Side-chain swaps in a minibinder for a NUDIX protein

The target is a NUDIX domain-containing protein from the Patescibacteria group, or possibly one domain of it. The site combines strand residues such as F31, N35 and K105, helix residues such as F131 and E132, and the loop from L166 to K169.

Target sequence: MQHLKLINHENVTEEVANGYRKREAVRAIVFDKDNLVGILHATKNDYYKLPGGGIDSGEDQIDALKRECLEEIGSNVDVGKEIGLIVEYRSQQNLKQISYCYLAKVVGEKKTPELTDNEISEGFVQVWLPFEEAKKKLSESPMNVYEATYMVTRDSTFINEAGKILTEKH

The starting binder, a helical chain of 68 residues: QINLLSYLAERGRQLAERLAGKDEAVVAEANERLREWIEAVIDGDEEEQAKYERLAREILRRYLGPEQ

Here is the predicted structure of the unmutated complex.
């Protein structure tokens, strides 16, 4: 999977970051049958993100992605083409995170999401938008908390790359 | 050379608006060709992608005209 970006706002060295706790996560650009893209609005802090999350013990990336899409946007999905990976060095969280991103499509009917307590407290709501509107929402999300300064850059980069894949035949 | 996804998504919405009170079957066909194109890209099927990209452009050109 191609390496799209290292996000390192605090300019830590690779040696320092390799001492951080490590997390692997999956993200998806999900199209439904009406050609809309599924994203999440965190209404408490008014930011948008791609569906996805950490890979649980015993899961592979595809299993984790299917679980996250069902939990967050109420959708079973077929996982398709790889978009790429992004590495984050988050010194304030002692975290080195690697996110793997895929194109995906909804299969079957949409269901009620099963949000975690944390997601409920953040006010997560699934939003289905045309691709360019989803891209705009992700890119223009406020960077009003530490996590958002990484997440907005990451998810903007993923959806921009999805756009290249969809419009350039290579 | 136009960004097909950006154009088709926006034009699909505009197409529905421009065809309001006209032939819903045409709007449905256009949306189906777009869905087939997107699905072919997602599946990594280059041959189907080229096919449905062409078909999606044809139906849009027929009803939106050569306004580029």
């Amino acid at each position: 999977m191609q390496h799209l970006k290292l996000i390192n706002h605090e300019n830590v060295t690779e040696e320092v970051a390799n001492g951080y706790r490590k997390r692997e996560a999956v993200r998806a650009i999900v199209f439904d049958k009406d050609n809309l893209v599924g994203i999440l609005h965190a209404t408490k802090n008014d930011y948008y993100k791609l569906p996805g999350g950490g890979i649980d013990s015993g899961e592979d990336q595809i299993d984790a992605l299917k679980r996250e899409c069902l939990e967050e946007i109420g959708s079973n999905v077929d996982v398709g083409k790889e978009i790429g990976l992004i590495v984050e060095y988050r010194s304030q969280q002692n975290l080195k995170q690697i996110s793997y991103c895929y194109l995906a499509k909804v299969v079957g009917e949409k269901k009620t999401p099963e949000l975690t307590d944390n997601e409920i407290s953040e006010g997560f709501v699934q939003v289905w938008l045309p691709f360019e509107e989803a891209k705009k929402k992700l890119s223009e999300s406020p960077m009003n908390v530490y996590e958002a300064t990484y997440m907005v850059t990451r998810d903007s980069t993923f959806i921009n790359e999805a756009g290249k894949i969809l419009t350039e035949k290579h | 050379q136009i960004n097909l996804l950006s154009y088709l998504a926006e034009r699909g919405r505009q197409l529905a608006e421009r065809l309001a009170g006209k032939d819903e079957a045409v709007v449905a066909e256009a949306n189906e060709r777009l869905r087939e194109w997107i699905e072919a890209v997602i599946d990594g099927d280059e041959e189907e992608q080229a096919k449905y990209e062409r078909l999606a452009r044809e139906i849009l050109r027929r009803y939106l005209g050569p306004e580029q």

All structures and statements about binding here come from computation, with nothing measured. Each step changes the working design, meaning the best so far, and is compared with it. Numbered positions always belong to the binder.

1. Q: What follows from S to P at position 6 in helix 1, with R to E at 35 and I to L at 38 in helix 2? A: Predicted affinity is much lower, and the starting design stays. Originally, binder R35 rests against target K33, and binder I38 against target F31 and N35, while binder S6 has no steady partner. The variant cannot be placed reliably. Proline may disturb helix 1, but the three effects cannot be separated.

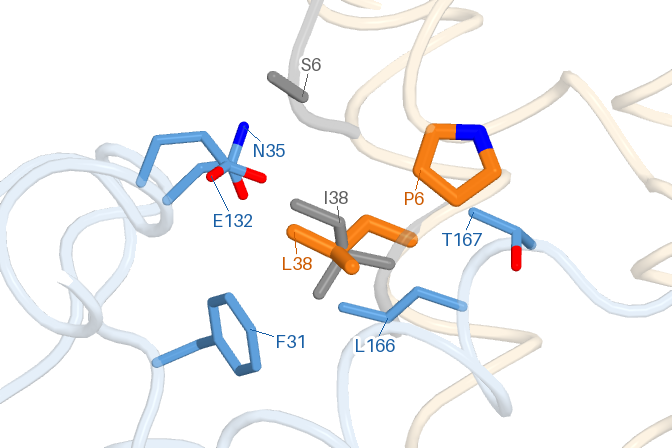
I to L at position 38 and S to P at 6, with old side chains gray, new ones orange, and target residues including F31, N35 and E132 blue. In every panel, a dashed line is a polar contact in that particular model; a bond that most other predictions lack is treated as absent in the text.

2. Q: What about L to Y at position 5, R to E at 35 and I to A at 42? A: These swaps are predicted to weaken binding greatly and are dropped. No dependable pose emerges. In the working design, L5 in helix 1 touches target F131, L166 and T167. Binder I42 in helix 2 sits against target F31, L103, A104 and K105, with a backbone hydrogen bond to target K81. Alanine probably leaves that largely nonpolar patch underfilled.

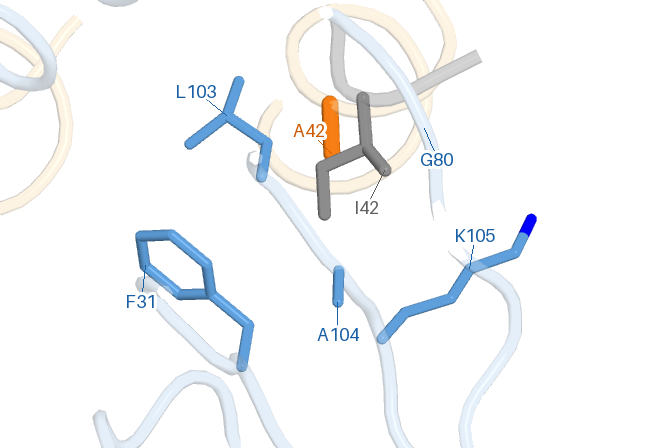
I to A at position 42, overlaid on the earlier pose, near target F31, L103, A104 and K105.

3. Q: How do N to P at position 3, in the opening loop, and W to F at 37, in helix 2, fare? A: Predicted affinity is lower, so neither is kept. Proline settles against target T167, which asparagine only grazes, and binder L4 joins it. Either aromatic residue at 37 just brushes target L166. These contacts do not explain the decline.

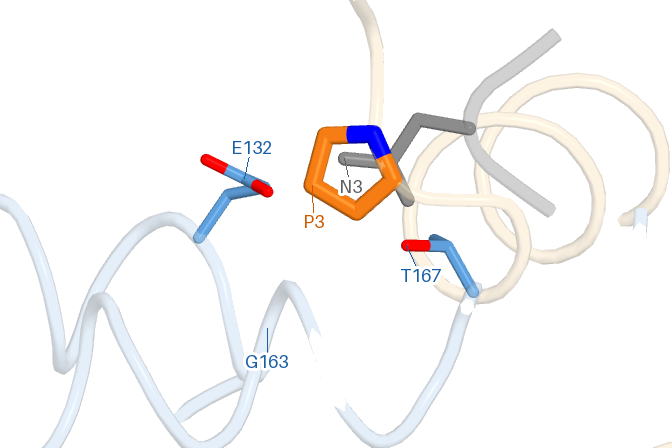
N to P at position 3, near target E132, G163 and T167.

4. Q: What comes of R to P at position 35 and I to E at 42? A: Binding is predicted to weaken sharply, leaving the working design unchanged. The model finds no convincing placement. Glutamate would bring a charge to the nonpolar surface around target F31 and L103, while proline could bend helix 2 beside target K33. Either might be responsible.

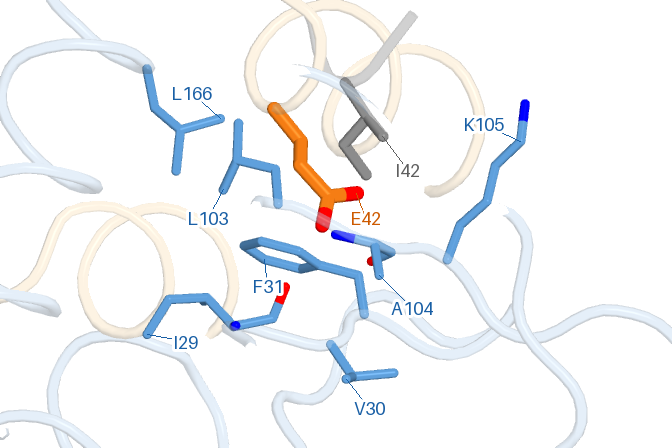
I to E at position 42, overlaid on the earlier pose, near target F31, L103 and K105.

5. Q: What happens with L to F at position 4, in helix 1, and E to Y at 39, in helix 2? A: The pair is predicted to strengthen binding and enters the working design. Phenylalanine lies against target T167 and E168, where leucine has no lasting contact. Tyrosine, like glutamate, leans on target K105. The binder also shifts: its L34 meets target N35, its V41 meets target I165, and its E53 hydrogen-bonds to the backbone of target K169. The broad rings plausibly cover more surface, though neither earns sole credit.

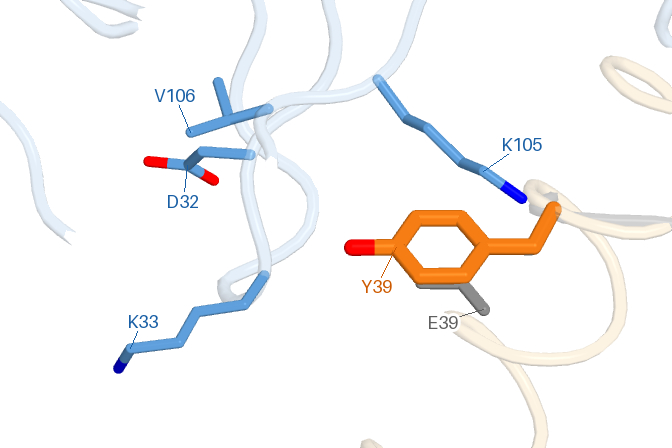
E to Y at position 39, near target K33, K105 and V106.

6. Q: And S to Y at position 6, with E to L at 53 in helix 3? A: Predicted affinity is far lower, and both are discarded. In the working pose, binder S6 hydrogen-bonds to target E132; tyrosine keeps the contact without that bond. Leucine gives up both glutamate's contact with target E168 and its bond to the K169 backbone, and binder V41 leaves target I165. Losing polar anchors is a likely cost.

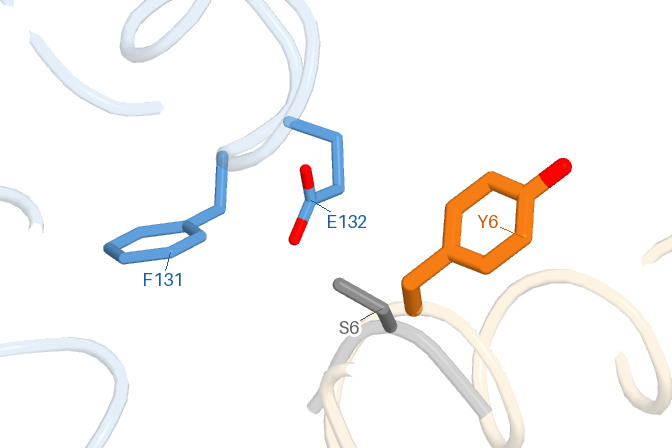
S to Y at position 6, near target F131 and E132.

7. Q: What is the effect of N to L at position 31 and D to S at 43, both in helix 2, plus E to K at 53? A: Predicted affinity is much lower, so the working design stands. The variant has no trustworthy pose. Beforehand, binder N31 makes a hydrogen bond involving backbone with target N35, and binder D43 forms a salt bridge with target K105. Serine lacks the charge for that bridge, and lysine cannot accept glutamate's hydrogen bond from the target K169 backbone.

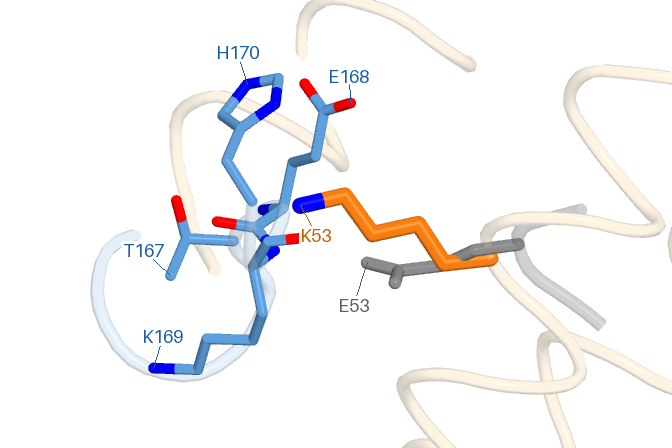
E to K at position 53, overlaid on the earlier pose, near target E168 and K169.

8. Q: Where do L to F at position 5 and D to Y at 43 lead? A: They are predicted to weaken binding substantially and are set aside. Binder L5 by now touches target F31, F131 and L166; phenylalanine loses F31. Tyrosine hydrogen-bonds to target D78 and touches K105, but the salt bridge is gone. As the binder moves, its Q49 gains target H170, while its F4 and S6 lose their packing. The ring at 5 may be too bulky to seat helix 1 as before.

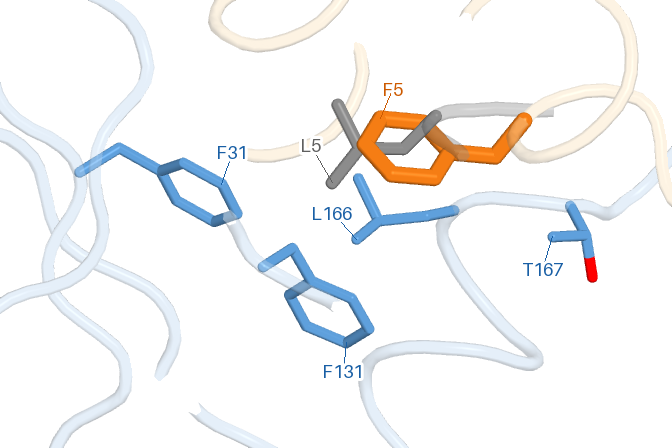
L to F at position 5, near target F31, F131 and L166.

9. Q: What results from F to L at position 4 and E to N at 53? A: Predicted affinity is far lower, and the working design remains. Neither new residue holds onto the target's T167 to K169 stretch. Binder L5 also loses target F31, and binder R57 loses its salt bridge with target E168. The shorter asparagine may fall short of glutamate's partners, suggesting that polarity alone is insufficient.

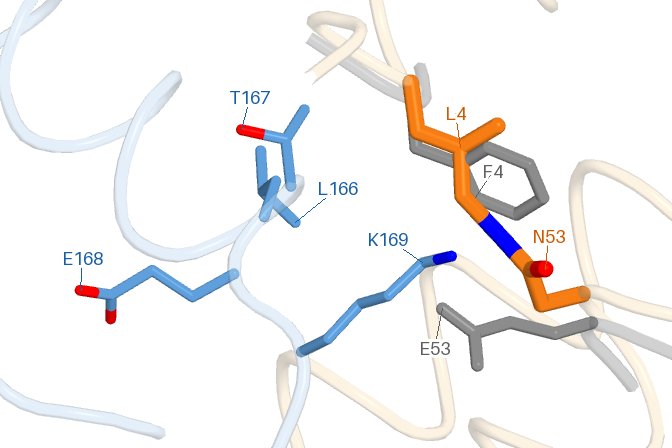
E to N at position 53 and F to L at 4, near target T167, E168 and K169.

10. Q: How does the design respond to E to Q at position 36 in helix 2, with E to D at 46 and R to E at 61 in helix 3? A: Predicted affinity is higher, and all three carry forward. Aspartate forms a salt bridge with target K169, whereas glutamate has no steady partner. Binder Y39 gains a hydrogen bond to the target V106 backbone. Positions 36 and 61 make no lasting contact before or after, so the bridge is a plausible but unproven explanation.

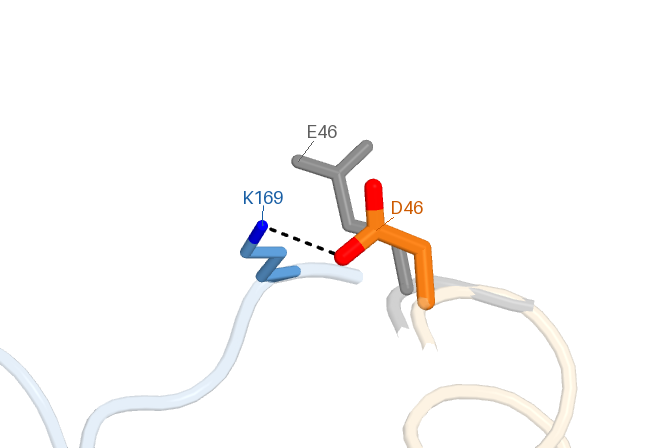
E to D at position 46, near target K169.

11. Q: What about I to Y at position 38 and Y to F at 39? A: A large weakening of binding is predicted, and neither is adopted. The binder's placement becomes uncertain. Tyrosine may crowd target F31 and N35 where isoleucine fits, and phenylalanine lacks the hydroxyl that presumably links position 39 to target V106.

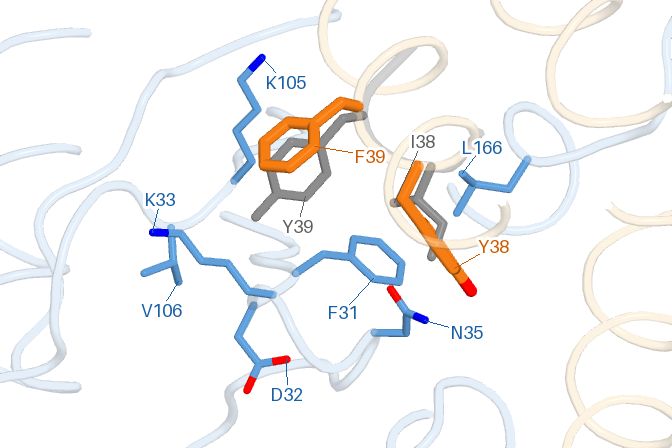
Y to F at position 39 and I to Y at 38, overlaid on the earlier pose, near target F31, N35, K105 and V106.

12. Q: What follows R to Q at position 35, I to Y at 42 and E to D at 53? A: Predicted affinity is much lower, so the swaps are dropped. No reliable pose is found. Tyrosine could overfill the patch at target F31 and L103, and aspartate may not reach the target K169 backbone. Each swap at 42 so far accompanies one at 35, beside target K33, so their effects remain entangled.

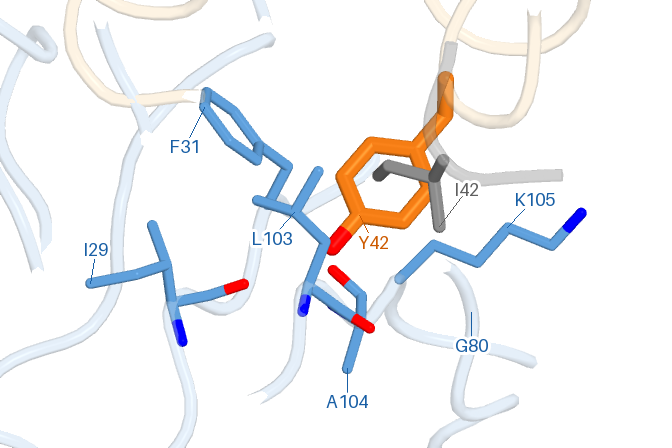
I to Y at position 42, overlaid on the earlier pose, near target F31, L103 and A104.

13. Q: How do L to Y at position 5 and Y to M at 39 turn out? A: They are predicted to weaken binding markedly and are not retained. Tyrosine at 5 hydrogen-bonds to the backbones of target N35 and F131 and still touches F131, but loses F31 and L166. Methionine keeps target K105 without the bond to V106. The new hydrogen bonds apparently cannot offset these losses.

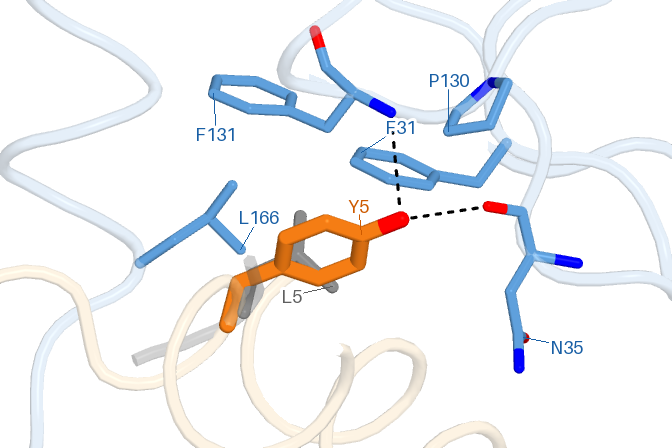
L to Y at position 5, near target F31, N35, F131 and L166.

14. Q: What happens with L to I at position 5 and A to V at 50, in helix 3? A: Predicted affinity is higher, and this becomes the working design. Isoleucine preserves leucine's contacts with target F31, F131 and L166. Valine reaches target K169, which alanine does not, perhaps suiting lysine's nonpolar stem. Binder N3 also gains a hydrogen bond to target K135. Either swap could contribute.

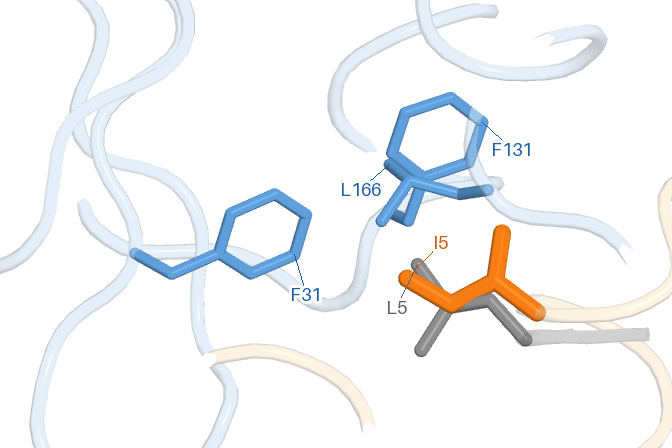
L to I at position 5, near target F31, F131 and L166.

15. Q: And F to N at position 4, with D to E at 43? A: Binding is predicted to weaken greatly, so both are discarded. Glutamate preserves the bridge to target K105. Asparagine touches target T167 and makes a hydrogen bond involving backbone there, but loses E168. Binder N3, L34 and W37 also let go of target K135, N35 and T167, respectively. The ring at 4 may help seat the wider interface.

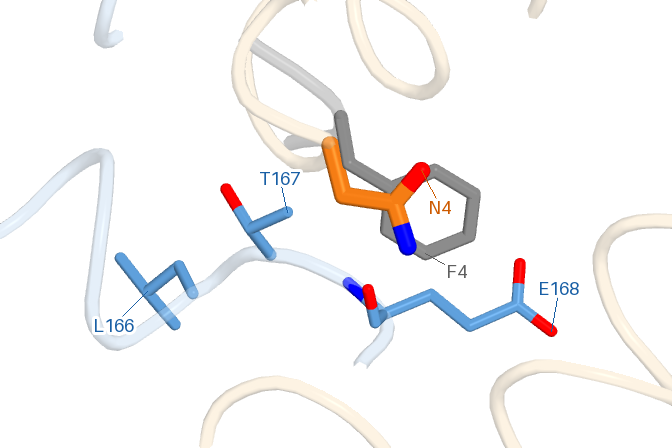
F to N at position 4, near target L166, T167 and E168.

16. Q: What comes of I to V at position 38 and D to N at 46? A: Predicted affinity is lower, and the working design holds. The smaller valine retains target F31 but loses N35. Asparagine still touches target K169, with a hydrogen bond replacing the salt bridge. Reduced packing and lost charge attraction may both matter.

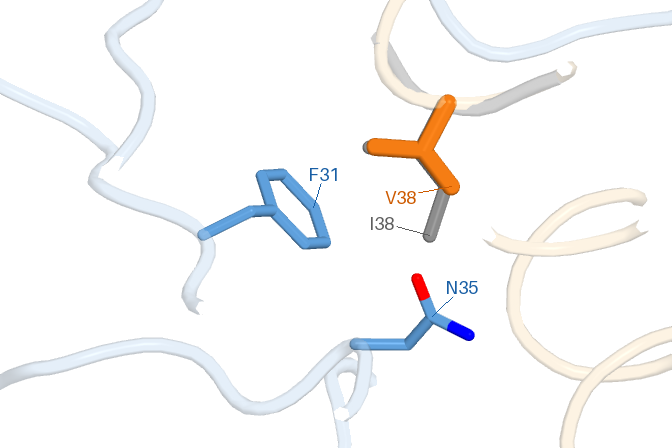
I to V at position 38, near target F31 and N35.

The best design overall comes from step 14 and includes the swaps of steps 5 and 10. Its modelled interface is confident, and its predicted affinity is far higher than at the start.

Final sequence: QINFISYLAERGRQLAERLAGKDEAVVAEANERLRQWIYAVIDGDDEEQVKYERLAREILERYLGPEQ

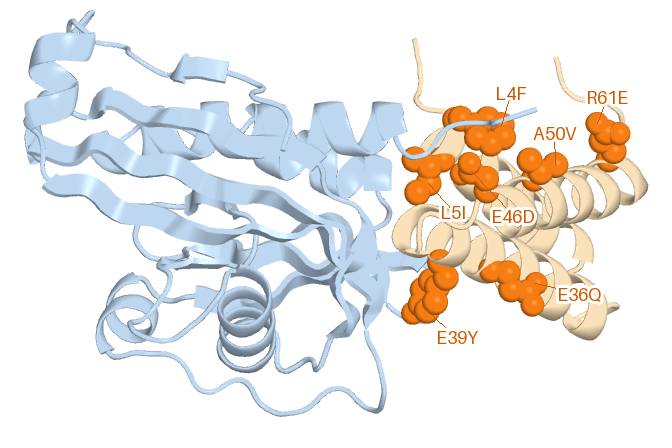
The final complex, with the target pale blue, the binder pale orange, and side chains that differ from the start as orange spheres.

What does this target want from a binder? Because every step combines swaps, individual preferences are inferences. The predictions favor a branched, nonpolar core: isoleucine at 5 against target F31, F131 and L166, at 38 against target F31 and N35, and at 42 against target F31 and L103 to K105. Beside it, they favor phenylalanine at 4 over target T167 and E168, tyrosine at 39 bonding to target V106, and valine at 50 against target K169.

Around the rim, the predictions favor aspartates at 43 and 46 facing target K105 and K169, glutamate at 53 reaching the K169 backbone, and serine at 6 bonding to target E132. They favor keeping arginine at 35, and avoiding rings at 5, 38 or 42, a small or charged residue at 42, prolines in the contacting helices, and removal of the acidic anchors.